# Nanobody replacements against a bacterial HPr family phosphocarrier protein

The target was a bacterial HPr family phosphocarrier protein.

Target sequence: MEFRASFVINNKLGLHARPAAKLAKLACAYKAQVFLVRAGQMADAKSVLDILTLACPPGTNLEVVAKGPDAEEAIEAILKLVKEKFGEE

Starting nanobody, numbered sequentially along its chain: QWQLVESGGGLVQAGGSLRLSCTASGFTLRLAIAGWYRQTAGNEREWVALIDPGGKIAYADSVKGRFTISRDNAKNTVYLQMNSLKPEDTAVYYCTALLEVGPDDWAEYWGQGTPVTVSS

Backbone model:
């Protein structure tokens, strides 16, 4: 089962190394495949390195796509982390 | 106390080569995501090449086939071999390392930067 959601990066420093690491760690807790998509570029959300290659400043629009048994839960968790600005300002 | 010490920058003619080095002290690069960003005047710092602890490598499209990142864990050093240099590669090159230092606690280390100038 595939689920999708969109969000905007709204923390001051964008999707830099620390938020990327937090997102990857969160995604790794789920069985689903999880991807981030920016303007057609797809990154494995479980890979800090892949996330960093998206180069997302504040204001970037992203889509998260999840496939698998816990895909909806994975997306909900990621959206919450983004809403909390990765624990940053 | 930690350090990232960069070397190997300088002035080179278009078509030439440089090798950047970055040595870490106070932490190990073996467990880090490490690599290189660059910054041109008036622009944001952009990623160039990154390597993760498992050896997975990514290159920015603008440098693929010309630049090679490598890591020597025994020397705690990451390298960027830059071949076929172009004037648009002119920038300050920054070494970076991202390392988990505790449960959900990540350190982001940066070098001071090394200027690279490619003349036409």
């Amino acid at each position: 089962m595939e689920f999708r959601a969109s969000f905007v990066i709204n923390n001051k420093l964008g999707l830099h190394a620390r938020p990327a690491a937090k997102l990857a760690k969160l995604a790794c807790a789920y069985k689903a495949q999880v991807f981030l998509v920016r303007a057609g570029q797809m990154a494995d959300a479980k890979s800090v390195l892949d996330i960093l290659t998206l180069a997302c400043p504040p204001g970037t629009n992203l889509e998260v796509v999840a496939k698998g048994p816990d895909a909806e839960e994975a997306i909900e968790a990621i959206l919450k982390l983004v809403k909390e600005k990765f624990g940053e300002e | 106390q930690w350090q990232l010490v960069e070397s190997g920058g300088g002035l080179v003619q278009a078509g030439g080569s440089l090798r950047l080095s970055c040595t870490a002290s106070g932490f190990t690069l073996r467990l880090a995501i490490a690599g290189w960003y660059r910054q041109t005047a008036g622009n944001e710092r952009e990623w160039v090449a990154l390597i993760d602890p498992g050896g997975k490598i990514a290159y920015a499209d603008s440098v693929k086939g010309r630049f090679t990142i490598s890591r020597d864990n025994a020397k705690n050093t990451v390298y960027l071999q830059m071949n076929s240099l172009k004037p648009e590669d002119t920038a300050v090159y920054y070494c970076t390392a991202l390392l988990e230092v505790g449960p959900d606690d990540w350190a982001e280390y940066w070098g001071q930067g090394t200027p690279v100038t490619v003349s036409s």

All structures and changes in binding described here were computed, not measured.

## Trial 1: K56R/L99G

K56R/L99G was predicted to boost binding over the starting design. In CDR2, K56 had formed a salt bridge with target D50; arginine instead hydrogen-bonded to target S47, still resting against target L49. Position 99 in CDR3 made no steady contact either way. Elsewhere, binder W106 reached target V48 and binder E108 hydrogen-bonded to the backbone of target R18, while binder E100 lost its salt bridge to target K25. Neither replacement could be credited alone, and both entered the template, the best design so far.

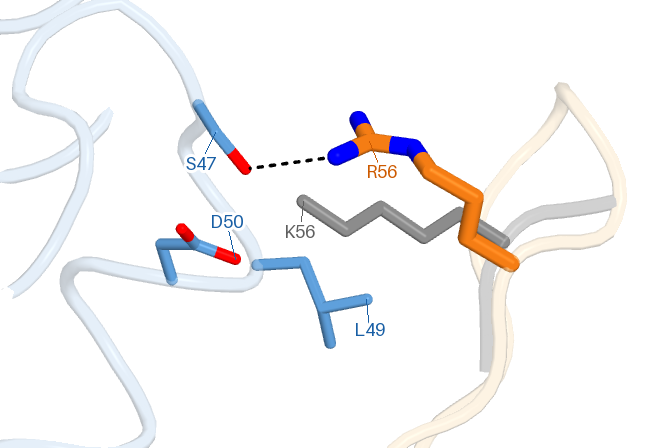
K56R beside target S47, L49 and D50, with the old side chain gray, the new one orange and target residues blue. Only one of the repeated predictions is pictured each time, with dashes for its possible hydrogen bonds; the text follows the consensus of the predictions, so the two can differ.

## Trial 2: R56K/E108D

With R56K/E108D, predicted affinity decreased. Lysine regained the salt bridge to target D50 but left target S47 and L49. In CDR3, E108 had touched target A17 and hydrogen-bonded to target H16 and the R18 backbone. Aspartate traded all this for a salt bridge with R18, perhaps because of its shorter reach. The template stayed unchanged.

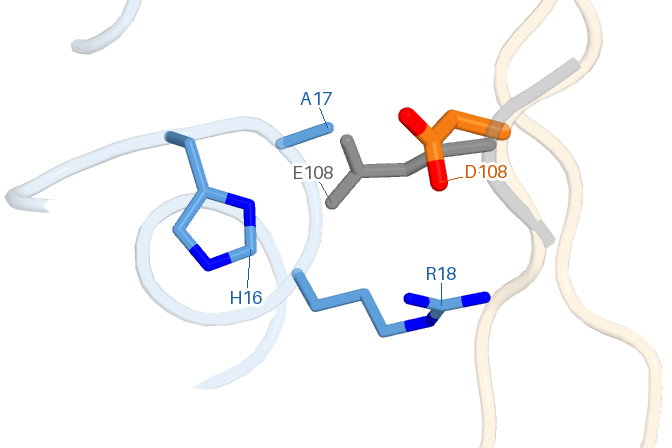
E108D with target H16, A17 and R18.

## Trial 3: L98V

The CDR3 replacement L98V was expected to reduce affinity. Both side chains lay against target A17, but binder W106 lost contact with target V48. The shorter, beta-branched valine may have supported the surrounding packing less well, and L98 was retained.

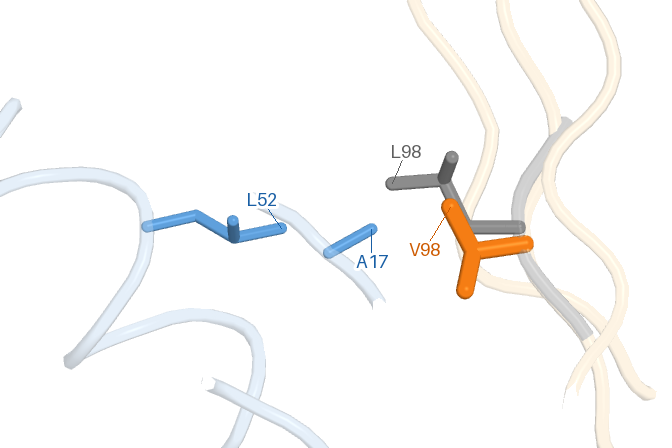
L98V with target A17 and L52.

## Trial 4: D104W

Predicted affinity increased with D104W in CDR3. Aspartate had formed a salt bridge with target K25, whereas tryptophan spread across K22, K25 and L26 of that target helix. Binder W106 gained target K22 and K25, and binder E100 recovered its salt bridge to K25. Binder D52 lost target L49, and W106 lost target V48. The broad ring probably suited the leucine and the lysines' hydrocarbon stems, while E100 took over the charge pairing. W104 joined the template.

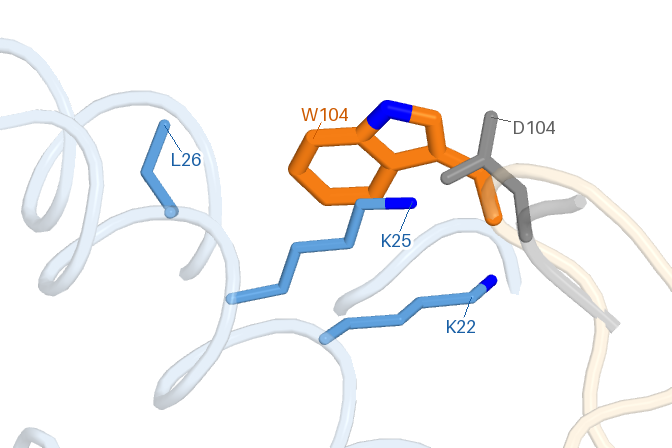
D104W with target K22, K25 and L26.

## Trial 5: E100Q

E100Q left predicted affinity about the same. This CDR3 residue lost its salt bridge and only grazed target K25, which gained a hydrogen bond to the backbone of binder P103. Either that bond compensated or the salt bridge had contributed little. The template kept E100.

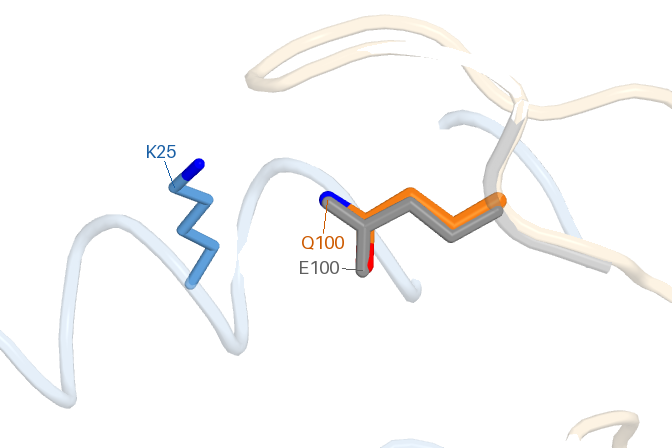
E100Q with target K25.

## Trial 6: I33L

In CDR1, I33L was expected to enhance affinity. Isoleucine had contacted only target V48, while leucine also reached target L49 and L52. Since the two are isomers, the gain probably came from shape, with leucine's more distant branch fitting this hydrophobic helix better. L33 was carried forward.

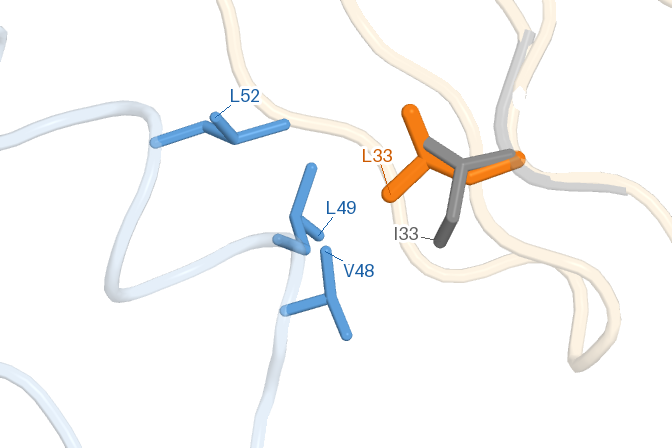
I33L with target V48, L49 and L52.

## Trial 7: L98Q/W104S

L98Q/W104S was predicted to diminish binding greatly. Q98 kept target A17 but lost the contact leucine now made with target R18. S104 merely brushed target R18 and K25, giving up tryptophan's broad coverage. Binder W106 shifted from target K22 and K25 toward A17 and V48, and binder E108 lost its hydrogen bond to target H16. A new salt bridge from binder D105 to target R18 apparently could not offset these losses. Neither replacement was kept.

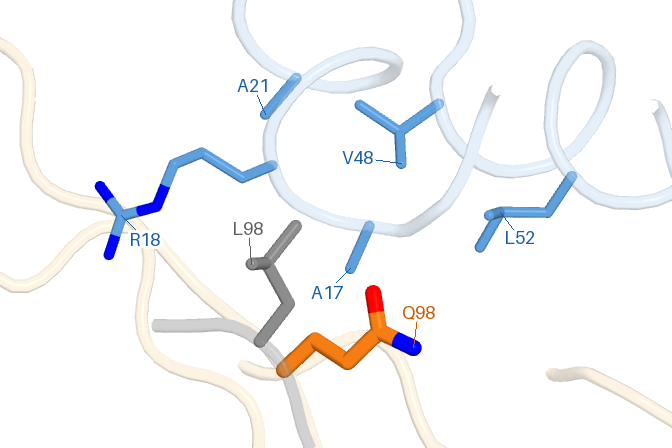
L98Q with target A17, R18, A21, V48 and L52.

## Trial 8: D52F

Predicted affinity decreased sharply with D52F in CDR2. In the current template, binder D52 again lay against target L49. The variant could not be placed reliably on the target, so no new contacts explained the result, although the ring may have been too bulky. D52 stayed.

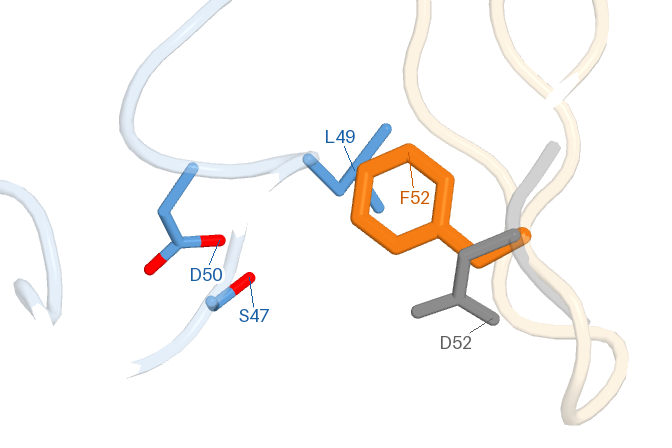
D52F laid onto the earlier design's pose, with target S47, L49 and D50.

## Trial 9: L33R

L33R was expected to reduce affinity substantially. Arginine kept target V48 but lost L49 and L52. Binder L98 also parted from target R18, and the salt bridge from binder E100 to target K25 disappeared. A long, charged side chain probably suited this nonpolar patch poorly, and the template retained L33.

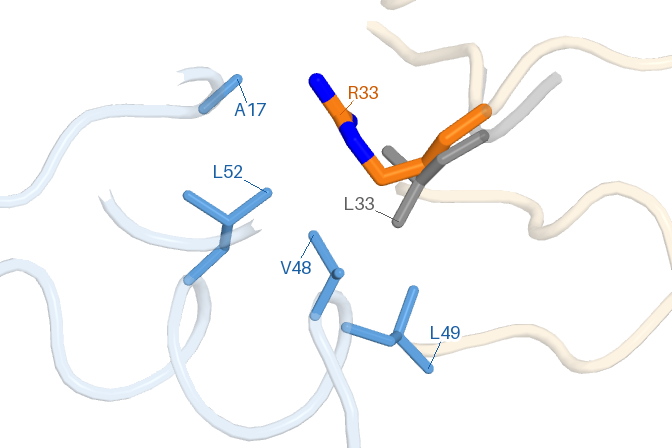
L33R with target A17, V48, L49 and L52.

## Trial 10: L50V/W104Y

A large decrease in predicted affinity followed L50V/W104Y. In CDR2, V50 preserved leucine's contacts with target L49 and L52, but binder L33 lost both. Framework W47 gained target L52 while losing its hydrogen bond to the backbone of target T53. Y104 covered target K25 without K22 or L26, and binder D105 paired with target R18. Smaller side chains seemed to loosen both patches, though their effects could not be separated. Both were dropped.

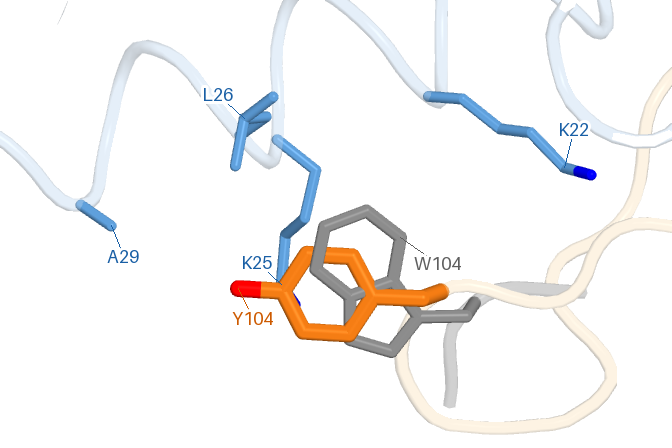
W104Y with target K22, K25, L26 and A29.

## Trial 11: A58Y/L98Q

Together, A58Y/L98Q were predicted to diminish binding severely. A58 in CDR2 had touched target L49, and L98 had touched target A17 and R18, but the variant's position was too uncertain to assign contacts. Crowding by tyrosine, glutamine's polarity or both could have been responsible. The template stood.

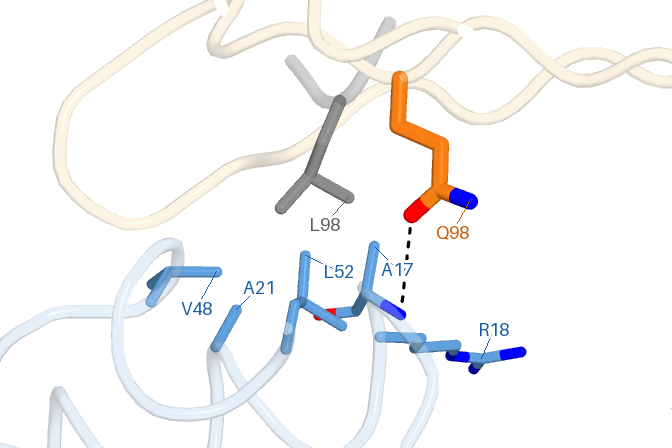
L98Q with target A17, R18, A21, V48 and L52.

## Trial 12: L98P

With L98P, predicted affinity decreased steeply. Proline held target A17 but not R18, and binder W104 lost target K22. New contacts formed between binder P103, D105 and E108 and target K25, R18 and H16, respectively. Proline restricts the backbone and lacks an amide hydrogen, so it may have distorted CDR3. It was not adopted.

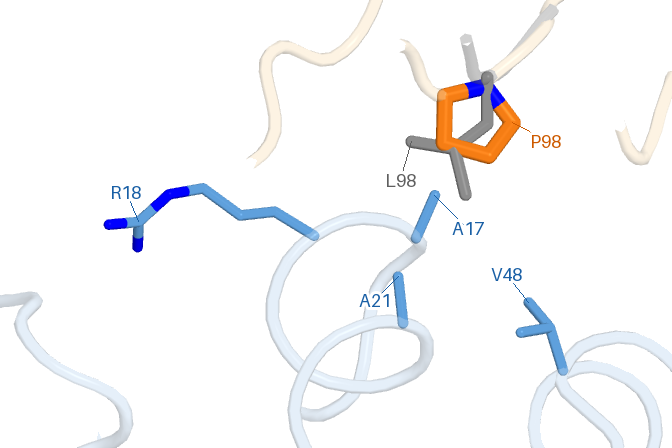
L98P with target A17, R18, A21 and V48.

## Trial 13: R56K

R56K alone was expected to leave affinity essentially unchanged. By now R56 contacted target L49 and formed a salt bridge with target D50; lysine did both, losing only the hydrogen bond to target S47. That bond therefore seemed dispensable. This hinted that L99G and E108D had mattered in trials 1 and 2, although the template had since changed. R56 remained.

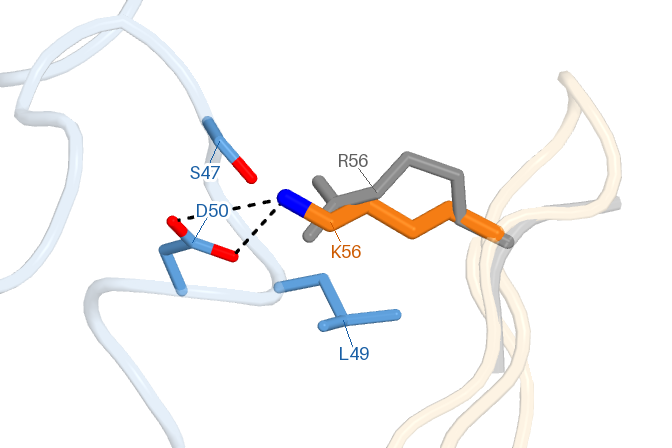
R56K with target S47, L49 and D50.

## Trial 14: R56F/A58I

The CDR2 pair R56F/A58I was expected to reduce affinity greatly. Phenylalanine lost the polar bonds to target S47 and D50 and scarcely reached target L49, which I58 contacted as alanine had. Binder W47 lost its hydrogen bond to target T53, while binder W104 and E108 lost target K22 and A17, respectively. Lost charge or added bulk may have unsettled the wider interface. Neither replacement was retained.

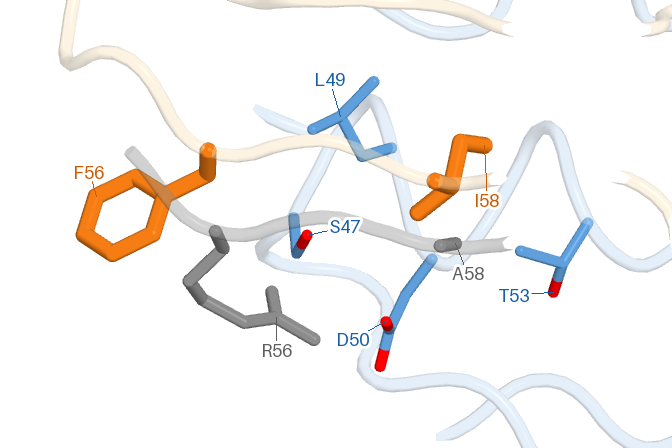
R56F/A58I with target S47, L49, D50 and T53.

## Trial 15: P103E/W106Q

Predicted affinity decreased strongly with P103E/W106Q in CDR3. P103 had only skimmed target K25, and E103 made a backbone hydrogen bond to it. However, W106 had spanned target R18, A21, K22 and K25, whereas glutamine kept only A21. Binder W104 also lost target K25 and L26, and binder L98 lost target R18. Removing the ring was a plausible cause, but removing proline could also have altered the loop. Both replacements were discarded.

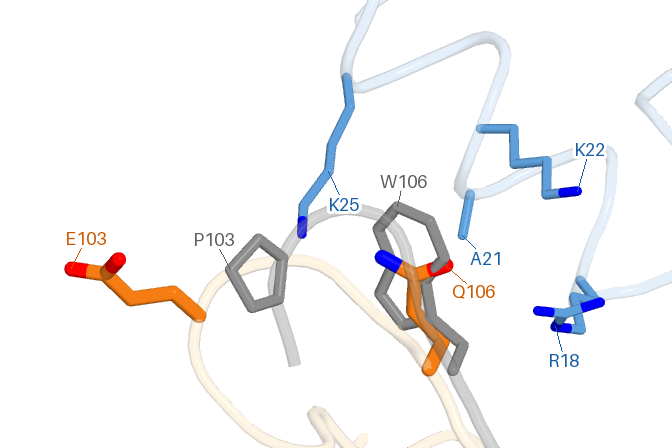
P103E/W106Q with target R18, A21, K22 and K25.

## Trial 16: R56D

R56D was predicted to diminish binding by a wide margin. Aspartate lost the bonds to target S47 and D50 and made only glancing contact with target L49. Since lysine had been tolerated, the likely problem was a short, negative side chain near the negative D50. The template kept R56.

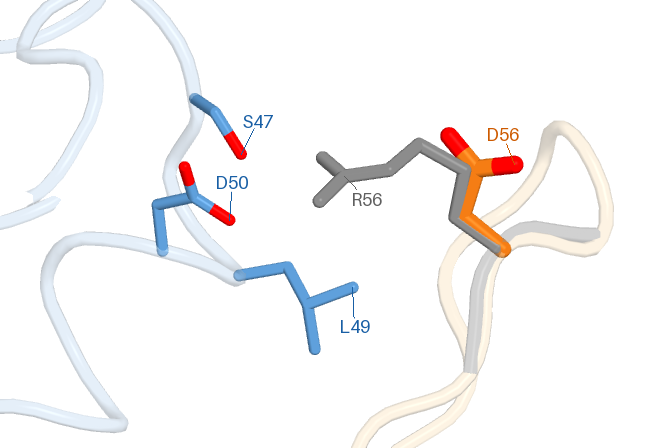
R56D with target S47, L49 and D50.

## Trial 17: I57L

I57L in CDR2 made no appreciable difference to predicted affinity. Both isomers only brushed target L49, suggesting a peripheral position where this change of shape mattered little. I57 was retained.

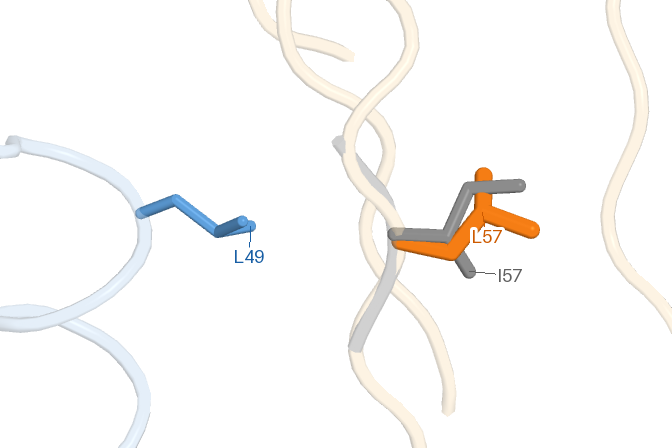
I57L with target L49.

## The design with I33L/K56R/L99G/D104W

The best design was the template established in trial 6. It carried I33L/K56R/L99G/D104W, had a confidently modelled interface and was expected to enhance affinity greatly over the starting nanobody.

Final sequence: QWQLVESGGGLVQAGGSLRLSCTASGFTLRLALAGWYRQTAGNEREWVALIDPGGRIAYADSVKGRFTISRDNAKNTVYLQMNSLKPEDTAVYYCTALGEVGPWDWAEYWGQGTPVTVSS

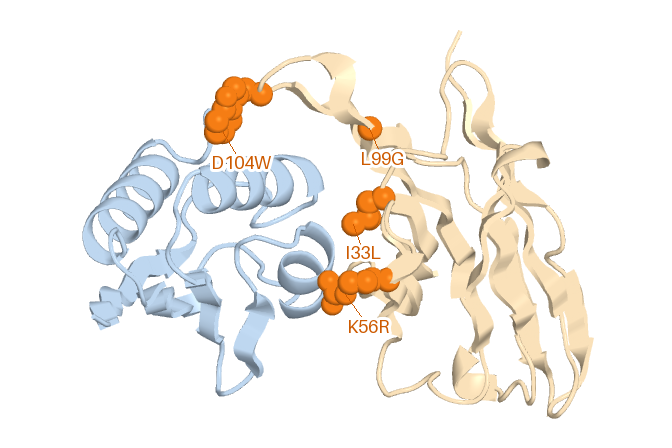
The final complex, with the target pale blue, the binder pale orange and side chains differing from the start as orange spheres.

## What this target wants from a binder

The predictions favored close nonpolar packing on two target helices. At target V48, L49 and L52, leucine at binder position 33 outperformed both isoleucine and arginine, and binder L50, D52 and A58 completed the patch. Nearby, binder W47 held target T53, and position 56 favored a long, positive side chain, either arginine or lysine, beside target D50.

Along target A17 to L26, the predictions favored leucine at binder position 98 and tryptophan at 104. Binder W106 added broad aromatic coverage, and E108 supplied hydrogen bonds to target H16 and R18, although both, like G99, were tested only in paired replacements. Conservative replacements at binder positions 57 and 100 were tolerated.

The predictions argued against arginine at binder position 33, phenylalanine at 52, aspartate at 56, and valine or proline at 98. With less certainty about individual causes, they also disfavored designs with a bulkier residue at 58, glutamine at 98, shorter side chains at 50 or 108, or smaller substitutes for the tryptophans at 104 and 106.